# Reading a Nanobody Interface with a BolA-like Protein

The surface our nanobody covers belongs to a eukaryotic BolA-like protein. It centres on a helix near the start of the target chain, where proline, tryptophan and alanines lie among arginines.

Target sequence: MFHGPRQAWVEARLRERFTPTHLEVVNESHGPKENESHFFACIVSEEFEGKKALDRHRLVNAALQNPDGTLPFHALRIAAKTPAQWDADSRVPPAPRCAGGDK

Starting nanobody: QVQLVESGGGLVQPGGSLRLSCAASRSISSMFYVGWYRQAPGKERESVASHFTDGMIFYADSVKGRFTISRDNAKNTVYLQMNSLKPEDTAVYYCTTMPAGRPLQSWGQGTQVTVSS

Folding the sequences together gives this model.
């Protein structure tokens, strides 16, 4: 399985920012995986306690943004849960199906 | 598209050193990261070293402590210092960059490194 430098960087940033009890980063690129263009991140952290989903997503994006506010890849899907939420339901949203013809 | 040209490869004995250079046609300071991959005959291409614009550096476990990636933004050049070379380091080494927010990775044509008695 391809595990590229962009994925490693995302994992390192999220571990540093959130000290997660569970972290899963998935390369969801549909062309060559080496493009590392799309990621899914499942982050389980006490840092999300008391925060609504929109605020959690803002915190995750802020941890990965360039100084100009853009992400260093095309798209990020986020599942941000507290440990209690994870214990109650450890399902993650399914990946979108890629319909591209370039495969 | 940035053009990348590697140099510095060659034949070297085990335990020896080489320094690879990668000249870029555009500013590397604006790229999300610069890095080196390698591909040995019959093997998958693998990441060797990556230097991110935020200062993070990652190495493959097989080269940690022996290889050092660096960059000179003023010269638009990326370097890979390879020390304590082993026969298993024999491969074509490729320089690569990735712009922020774009899925398009740029690659050089590669330089051969051969470690052999």
């Amino acid at each position: 399985m391809f595990h590229g430098p962009r994925q490693a960087w995302v994992e390192a940033r999220l571990r540093e920012r959130f000290t997660p009890t569970h972290l899963e980063v998935v390369n969801e690129s549909h062309g060559p995986k080496e493009n590392e263009s799309h990621f899914f991140a499942c982050i389980v952290s006490e840092e999300f306690e008391g925060k609504k989903a929109l605020d959690r997503h803002r915190l995750v994006n802020a941890a990965l943004q360039n100084p100009d506010g853009t992400l260093p890849f095309h798209a990020l899907r986020i599942a941000a849960k507290t440990p209690a939420q994870w214990d109650a339901d450890s399902r993650v949203p399914p990946a979108p199906r890629c319909a591209g013809g370039d495969k | 598209q940035v053009q990348l040209v590697e140099s510095g490869g060659g034949l070297v004995q085990p335990g020896g050193s080489l320094r690879l250079s990668c000249a870029a046609s555009r500013s590397i300071s604006s790229m999300f990261y610069v890095g080196w991959y390698r591909q040995a005959p019959g093997k998958e291409r693998e990441s060797v070293a990556s230097h991110f614009t935020d200062g993070m550096i990652f190495y493959a476990d097989s080269v940690k402590g022996r290889f050092t990636i660096s960059r000179d933004n003023a010269k638009n050049t990326v370097y890979l210092q390879m020390n304590s070379l082993k026969p298993e380091d024999t491969a074509v080494y490729y320089c690569t960059t990735m712009p922020a927010g774009r899925p398009l990775q740029s690659w050089g044509q590669g330089t051969q490194v051969t470690v052999s008695s």

That helix presents target P5, R6, A8, W9, A12 and R13, and the nanobody also reaches target E34 and the loop residue P72. Numbering runs sequentially along each chain, without an antibody scheme. All structures and changes in binding here are computed, and none is confirmed by measurement.

Each round makes substitutions in the binder and compares the result with the parent, the best design so far.

## Round 1: P103V

Binder P103, in CDR3, only grazes target N35. What does P103V do?

Prediction: The variant is about level with the parent by the score and is not kept. V103 hydrogen-bonds to target R6 through the backbone and meets P72, F73 and H74. Contacts shift elsewhere too, and the losses may offset the gains.

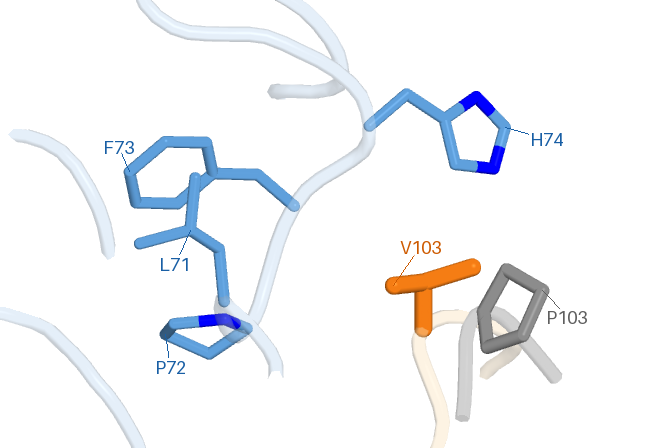
P103V near target P72, F73 and H74, with the old binder overlaid on the new pose, the old side chain gray, the new one orange and target residues blue. Only one of the repeated predictions is pictured each time, with dashes for its possible hydrogen bonds; the description keeps to bonds found in a majority of the models.

## Round 2: F52V

In CDR2, binder F52 rests against target P5, R6 and W9. How does F52V fare?

Prediction: It is far inferior by the score, and no reliable binding arrangement emerges. A short, branched valine probably cannot span this part of the helix.

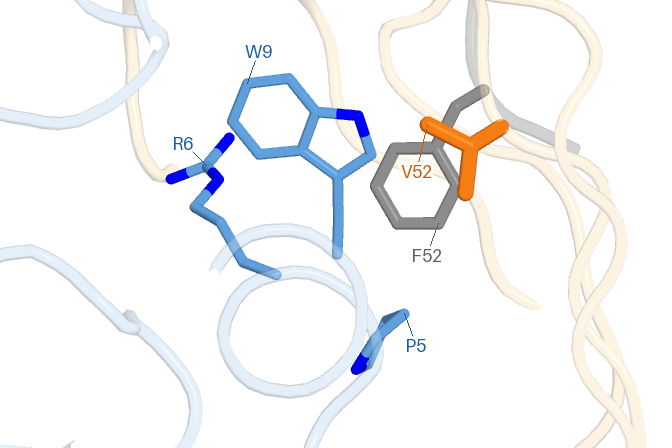
F52V beside target P5, R6 and W9.

## Round 3: F58W+R102I

Binder F58 in CDR2 covers target A8, W9 and A12, while R102 in CDR3 has no lasting partner. What follows from F58W+R102I?

Prediction: The score is essentially unchanged, and the parent stays. W58 lies over target G4, P5 and A8, and I102 remains unengaged. The larger ring seems to trade one patch for another.

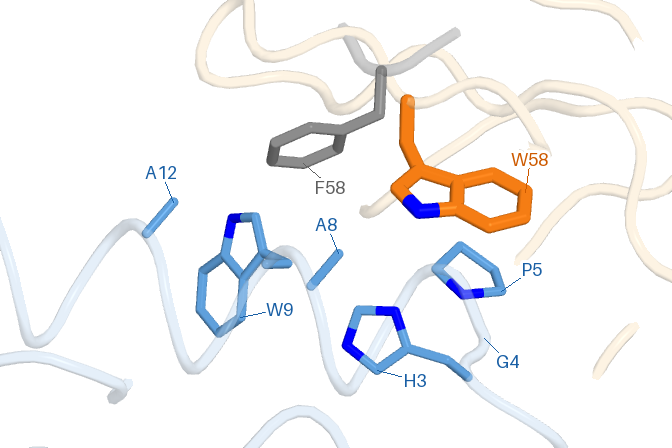
F58W with target G4, P5, A8, W9 and A12.

## Round 4: Y33F+P103V

Binder Y33 in CDR1 touches target P5, and P103 brushes N35. What happens with Y33F+P103V?

Prediction: The pair is superior by the score and becomes the parent. F33 contacts target P5 and R6, while V103 makes a backbone hydrogen bond to R6 and nestles against F73 and H74. Removing the hydroxyl may suit the nonpolar proline surface. Since P103V alone makes little difference, the gain appears to need F33, by itself or in combination.

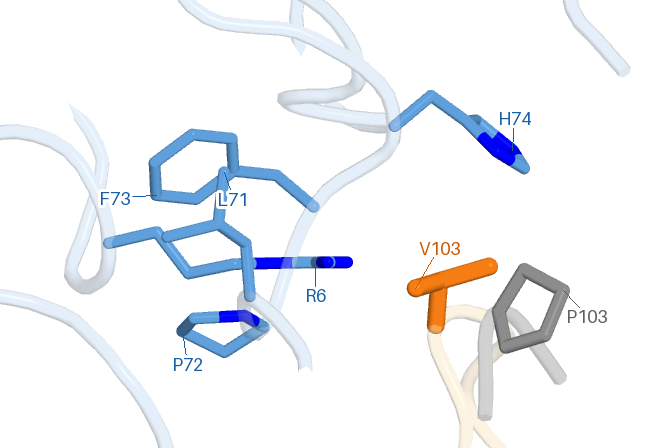
P103V near target R6, F73 and H74, with the old binder overlaid on the new pose.

## Round 5: D54W+Q105R

Binder D54 in CDR2 hydrogen-bonds to target W9 and forms a salt bridge with R13. Binder Q105 in CDR3 hydrogen-bonds to target R6. Where does D54W+Q105R land?

Prediction: Far inferior by the score, it has no dependable modelled complex. Losing the salt bridge could be responsible, as could placing a positive charge beside target R6.

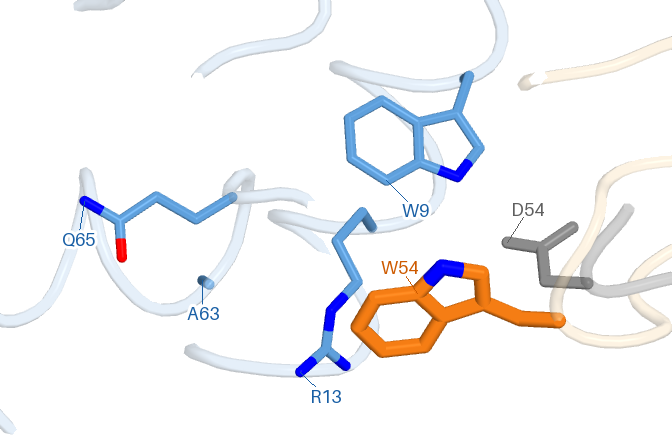
D54W with target W9 and R13.

## Round 6: M98V+G101R+Q105W

Within CDR3, M98 leans on target R6 and P72, G101 skims N66, D68 and T70, and Q105 hydrogen-bonds to R6. What about M98V+G101R+Q105W?

Prediction: By the score this is far inferior, and its placement is uncertain. The bulky newcomers may crowd the interface, but no substitution is isolated.

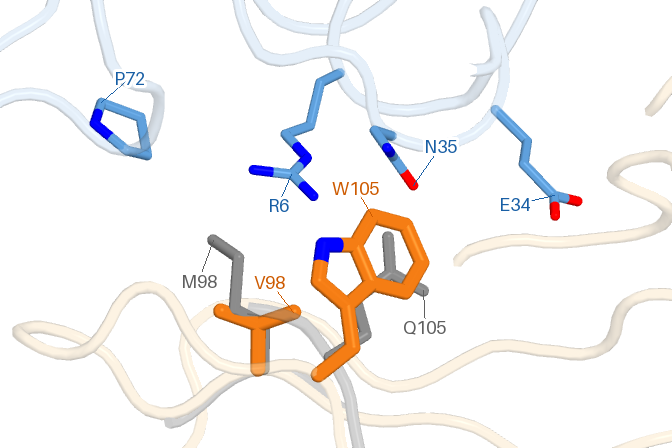
Q105W and M98V overlaid on the parent's pose, near target R6, E34, N35 and P72.

## Round 7: F33Y+D54Y

Binder F33 lies against target P5 and R6, and D54 pairs with W9 and R13. How do the tyrosines of F33Y+D54Y compare?

Prediction: They are far inferior by the score, with no convincing fit. The starting design accommodates Y33, so suspicion falls more on replacing the aspartate that faces target R13.

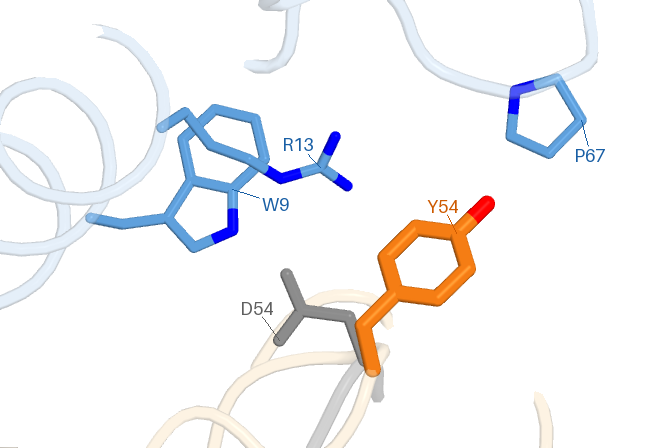
D54Y overlaid on the parent's pose, near target W9 and R13.

## Round 8: F52M+V103E

Binder F52 covers target P5 and W9, while V103 engages R6, F73 and H74. What should we expect of F52M+V103E?

Prediction: The result is far inferior by the score and cannot be placed reliably. Putting a charge against target F73 may be costly, although this round cannot separate the substitutions.

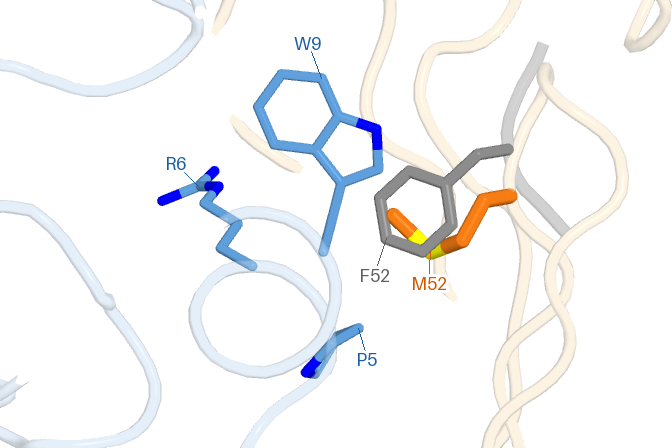
F52M beside target P5, R6 and W9.

## Round 9: F33L+F58V+V103I

Binder F33 touches target P5 and R6, F58 now covers G4, P5 and A8, and V103 meets R6, F73 and H74. All stay hydrophobic in F33L+F58V+V103I, so what changes?

Prediction: The design is far inferior by the score. L33 retains only target P5, and V58 only A8. I103 keeps the backbone bond but leaves F73 and H74 for N35, and binder R45 loses its salt bridge with target E34. Shape apparently matters alongside hydrophobicity.

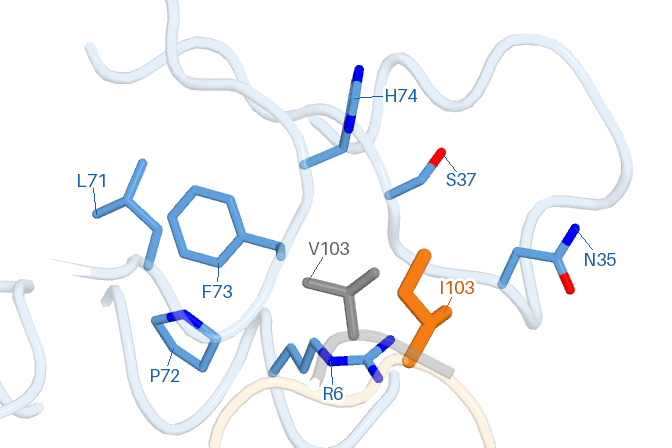
V103I among target R6, N35, F73 and H74.

## Round 10: F32D+F33Y

In CDR1, F32 sits against target W9 and P72, and F33 against P5 and R6. What does F32D+F33Y bring?

Prediction: This variant proves far inferior by the score and lacks a trustworthy pose. Aspartate is probably a poor partner for those nonpolar rings, though Y33 may contribute.

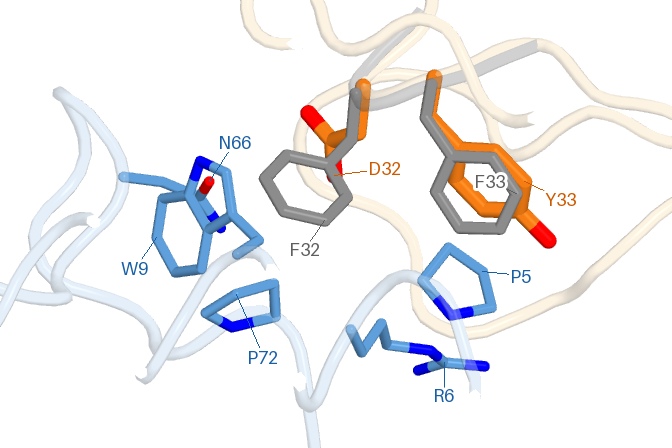
F32D+F33Y overlaid on the parent's pose, near target P5, R6, W9 and P72.

## Round 11: F32L+F52M

Binder F32 and F52 share target W9, and also touch P72 and P5 respectively. How does the site respond to F32L+F52M?

Prediction: By the score the pair is far inferior, with no settled arrangement. Leucine may fill the space at 32 poorly, or losing both rings around target W9 may be too much.

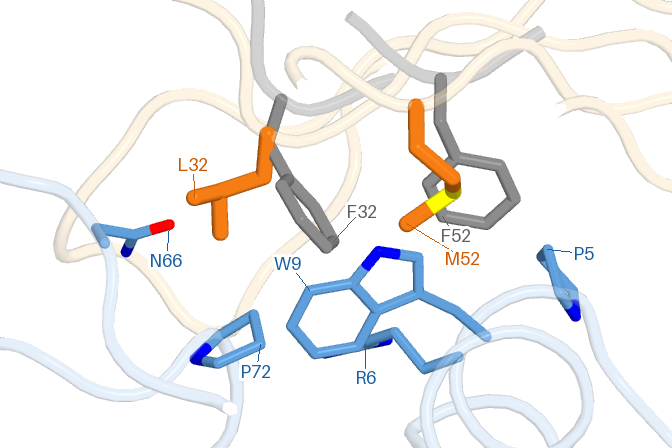
F32L+F52M with target P5, W9 and P72.

## Round 12: F32M

Binder F32 bridges target W9 and P72. What does F32M do alone?

Prediction: Methionine is inferior by the score. It reaches the same target residues, but a flexible chain may match them less well than a flat ring. Elsewhere, binder E44 approaches the like-charged target E34.

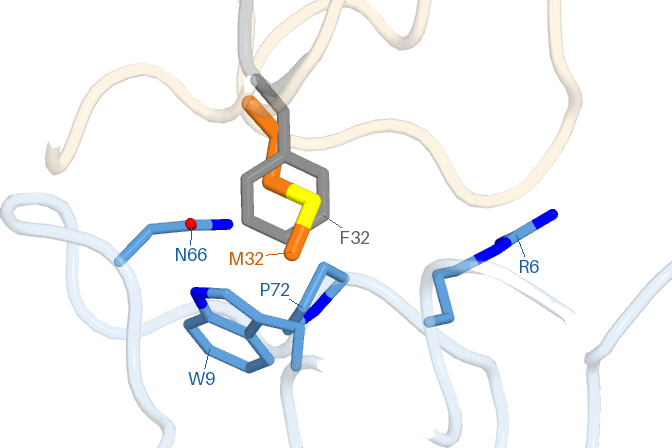
F32M near target W9 and P72.

## Round 13: F32H+F52L+G101T

Binder F32 contacts target W9 and P72, F52 contacts P5 and W9, and G101 grazes N66, D68 and T70. What comes of F32H+F52L+G101T?

Prediction: The combination is far inferior by the score, and no clear complex forms in the model. A more polar ring at 32 and shorter reach at 52 are plausible causes.

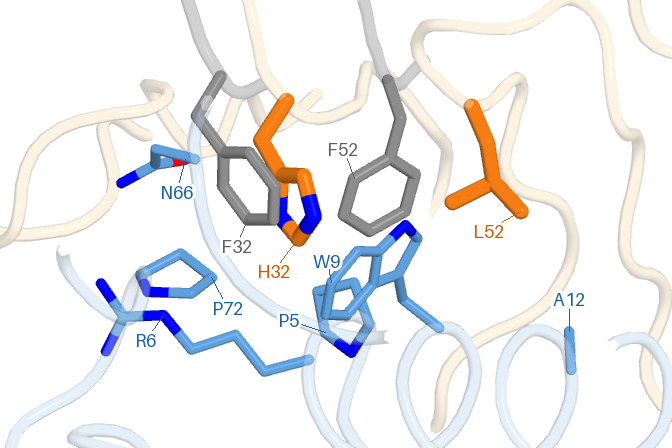
F32H and F52L near target P5, W9 and P72.

## Round 14: F52A+M98E+V103S

Binder F52 meets target P5 and W9, M98 meets R6 and P72, and V103 meets R6, F73 and H74. How does F52A+M98E+V103S perform?

Prediction: It comes out far inferior by the score, without a credible pose. Any attraction between E98 and target R6 is presumably outweighed by lost nonpolar packing.

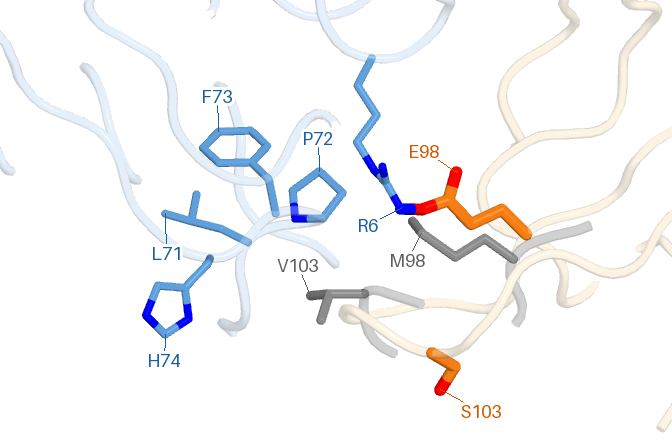
V103S and M98E with target R6, P72, F73 and H74.

## Round 15: S50L+F52D+V103I

Binder S50 in CDR2 touches target P5, F52 covers P5 and W9, and V103 engages R6, F73 and H74. And with S50L+F52D+V103I?

Prediction: The design is far inferior by the score, its position unresolved. Crowding at target P5 or a charge against W9 could explain this, and I103 may also fit poorly.

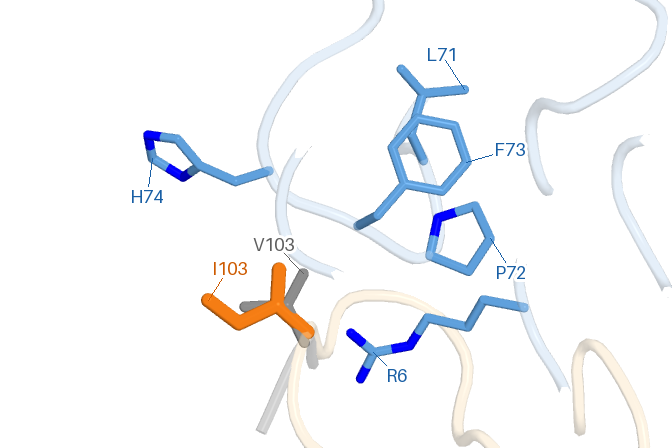
V103I near target R6, F73 and H74.

## Round 16: M98L

Binder M98 lies against target R6 and P72. What is the effect of M98L?

Prediction: Leucine is superior by the score and joins F33 and V103 in the parent. It keeps target R6 but no longer reaches P72, so the contacts do not explain the gain. A less flexible side chain may cost less to hold in place.

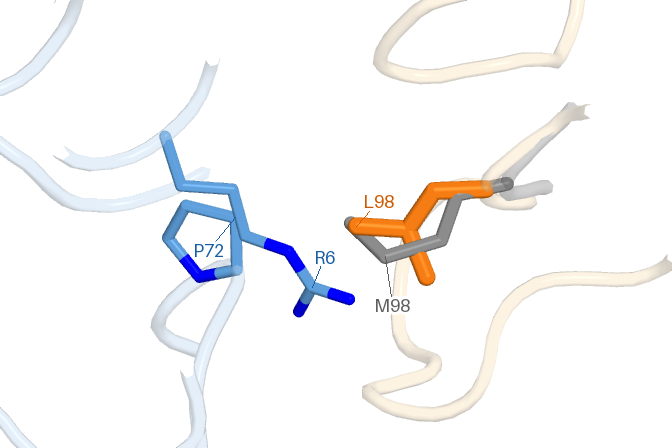
M98L beside target R6 and P72.

## Round 17: F52M+V103L+L104S

Binder F52 covers target P5 and W9, V103 engages R6, F73 and H74, and its CDR3 neighbour L104 has no consistent partner. Where does F52M+V103L+L104S leave us?

Prediction: Superior by the score, this variant is carried forward. M52 and L103 keep their predecessors' contacts, S104 stays free, and binder F58 regains target W9 and A12, while some other contacts lapse. Methionine may offer the reach that valine lacks at 52, but no substitution earns credit alone. Its showing in rounds 8 and 11 may reflect the accompanying substitutions or the earlier parent.

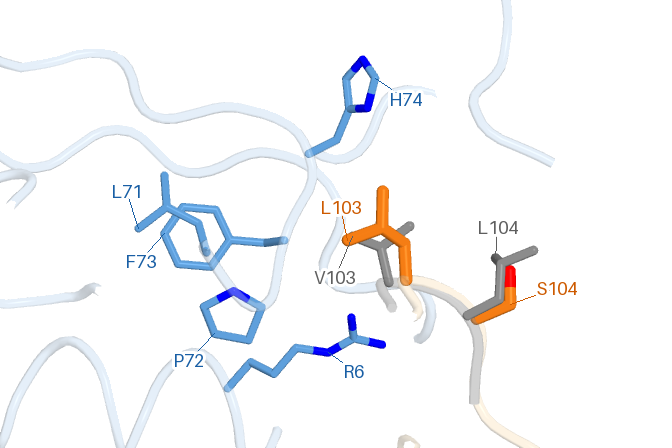
V103L and L104S near target R6, F73 and H74.

## What does this target want?

The best design carries Y33F+F52M+M98L+P103L+L104S. It is far superior to the start by the score, and its interface is predicted with confidence.

Final nanobody: QVQLVESGGGLVQPGGSLRLSCAASRSISSMFFVGWYRQAPGKERESVASHMTDGMIFYADSVKGRFTISRDNAKNTVYLQMNSLKPEDTAVYYCTTLPAGRLSQSWGQGTQVTVSS

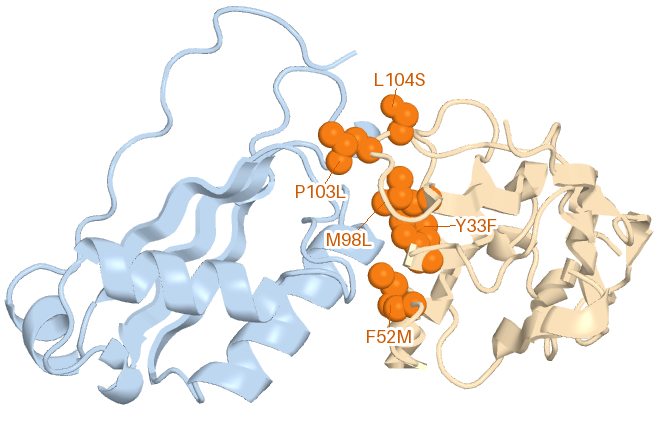
The final complex, with the target pale blue, the binder pale orange and side chains that differ from the start as orange spheres.

The predictions favor a closely fitted nonpolar cover for the target helix. Binder F32 lies on target W9 and P72, F33 on P5, M52 across P5 and W9, and F58 along A8, W9 and A12. In CDR3, they favor leucine at 98 against target R6, and valine or leucine at 103, packing against F73 and H74 with a backbone bond to R6.

Polar partners complete the modelled interface: binder D54 with target W9 and R13, Q105 with R6, and framework R45 with E34.

For predicted binding, avoid replacing the phenylalanine at 32 or shortening 52 to valine. Charges at 32, 52, 98 or 103 and bulky replacements at 54 or 105 also look unfavorable, although that evidence comes only from combined substitutions.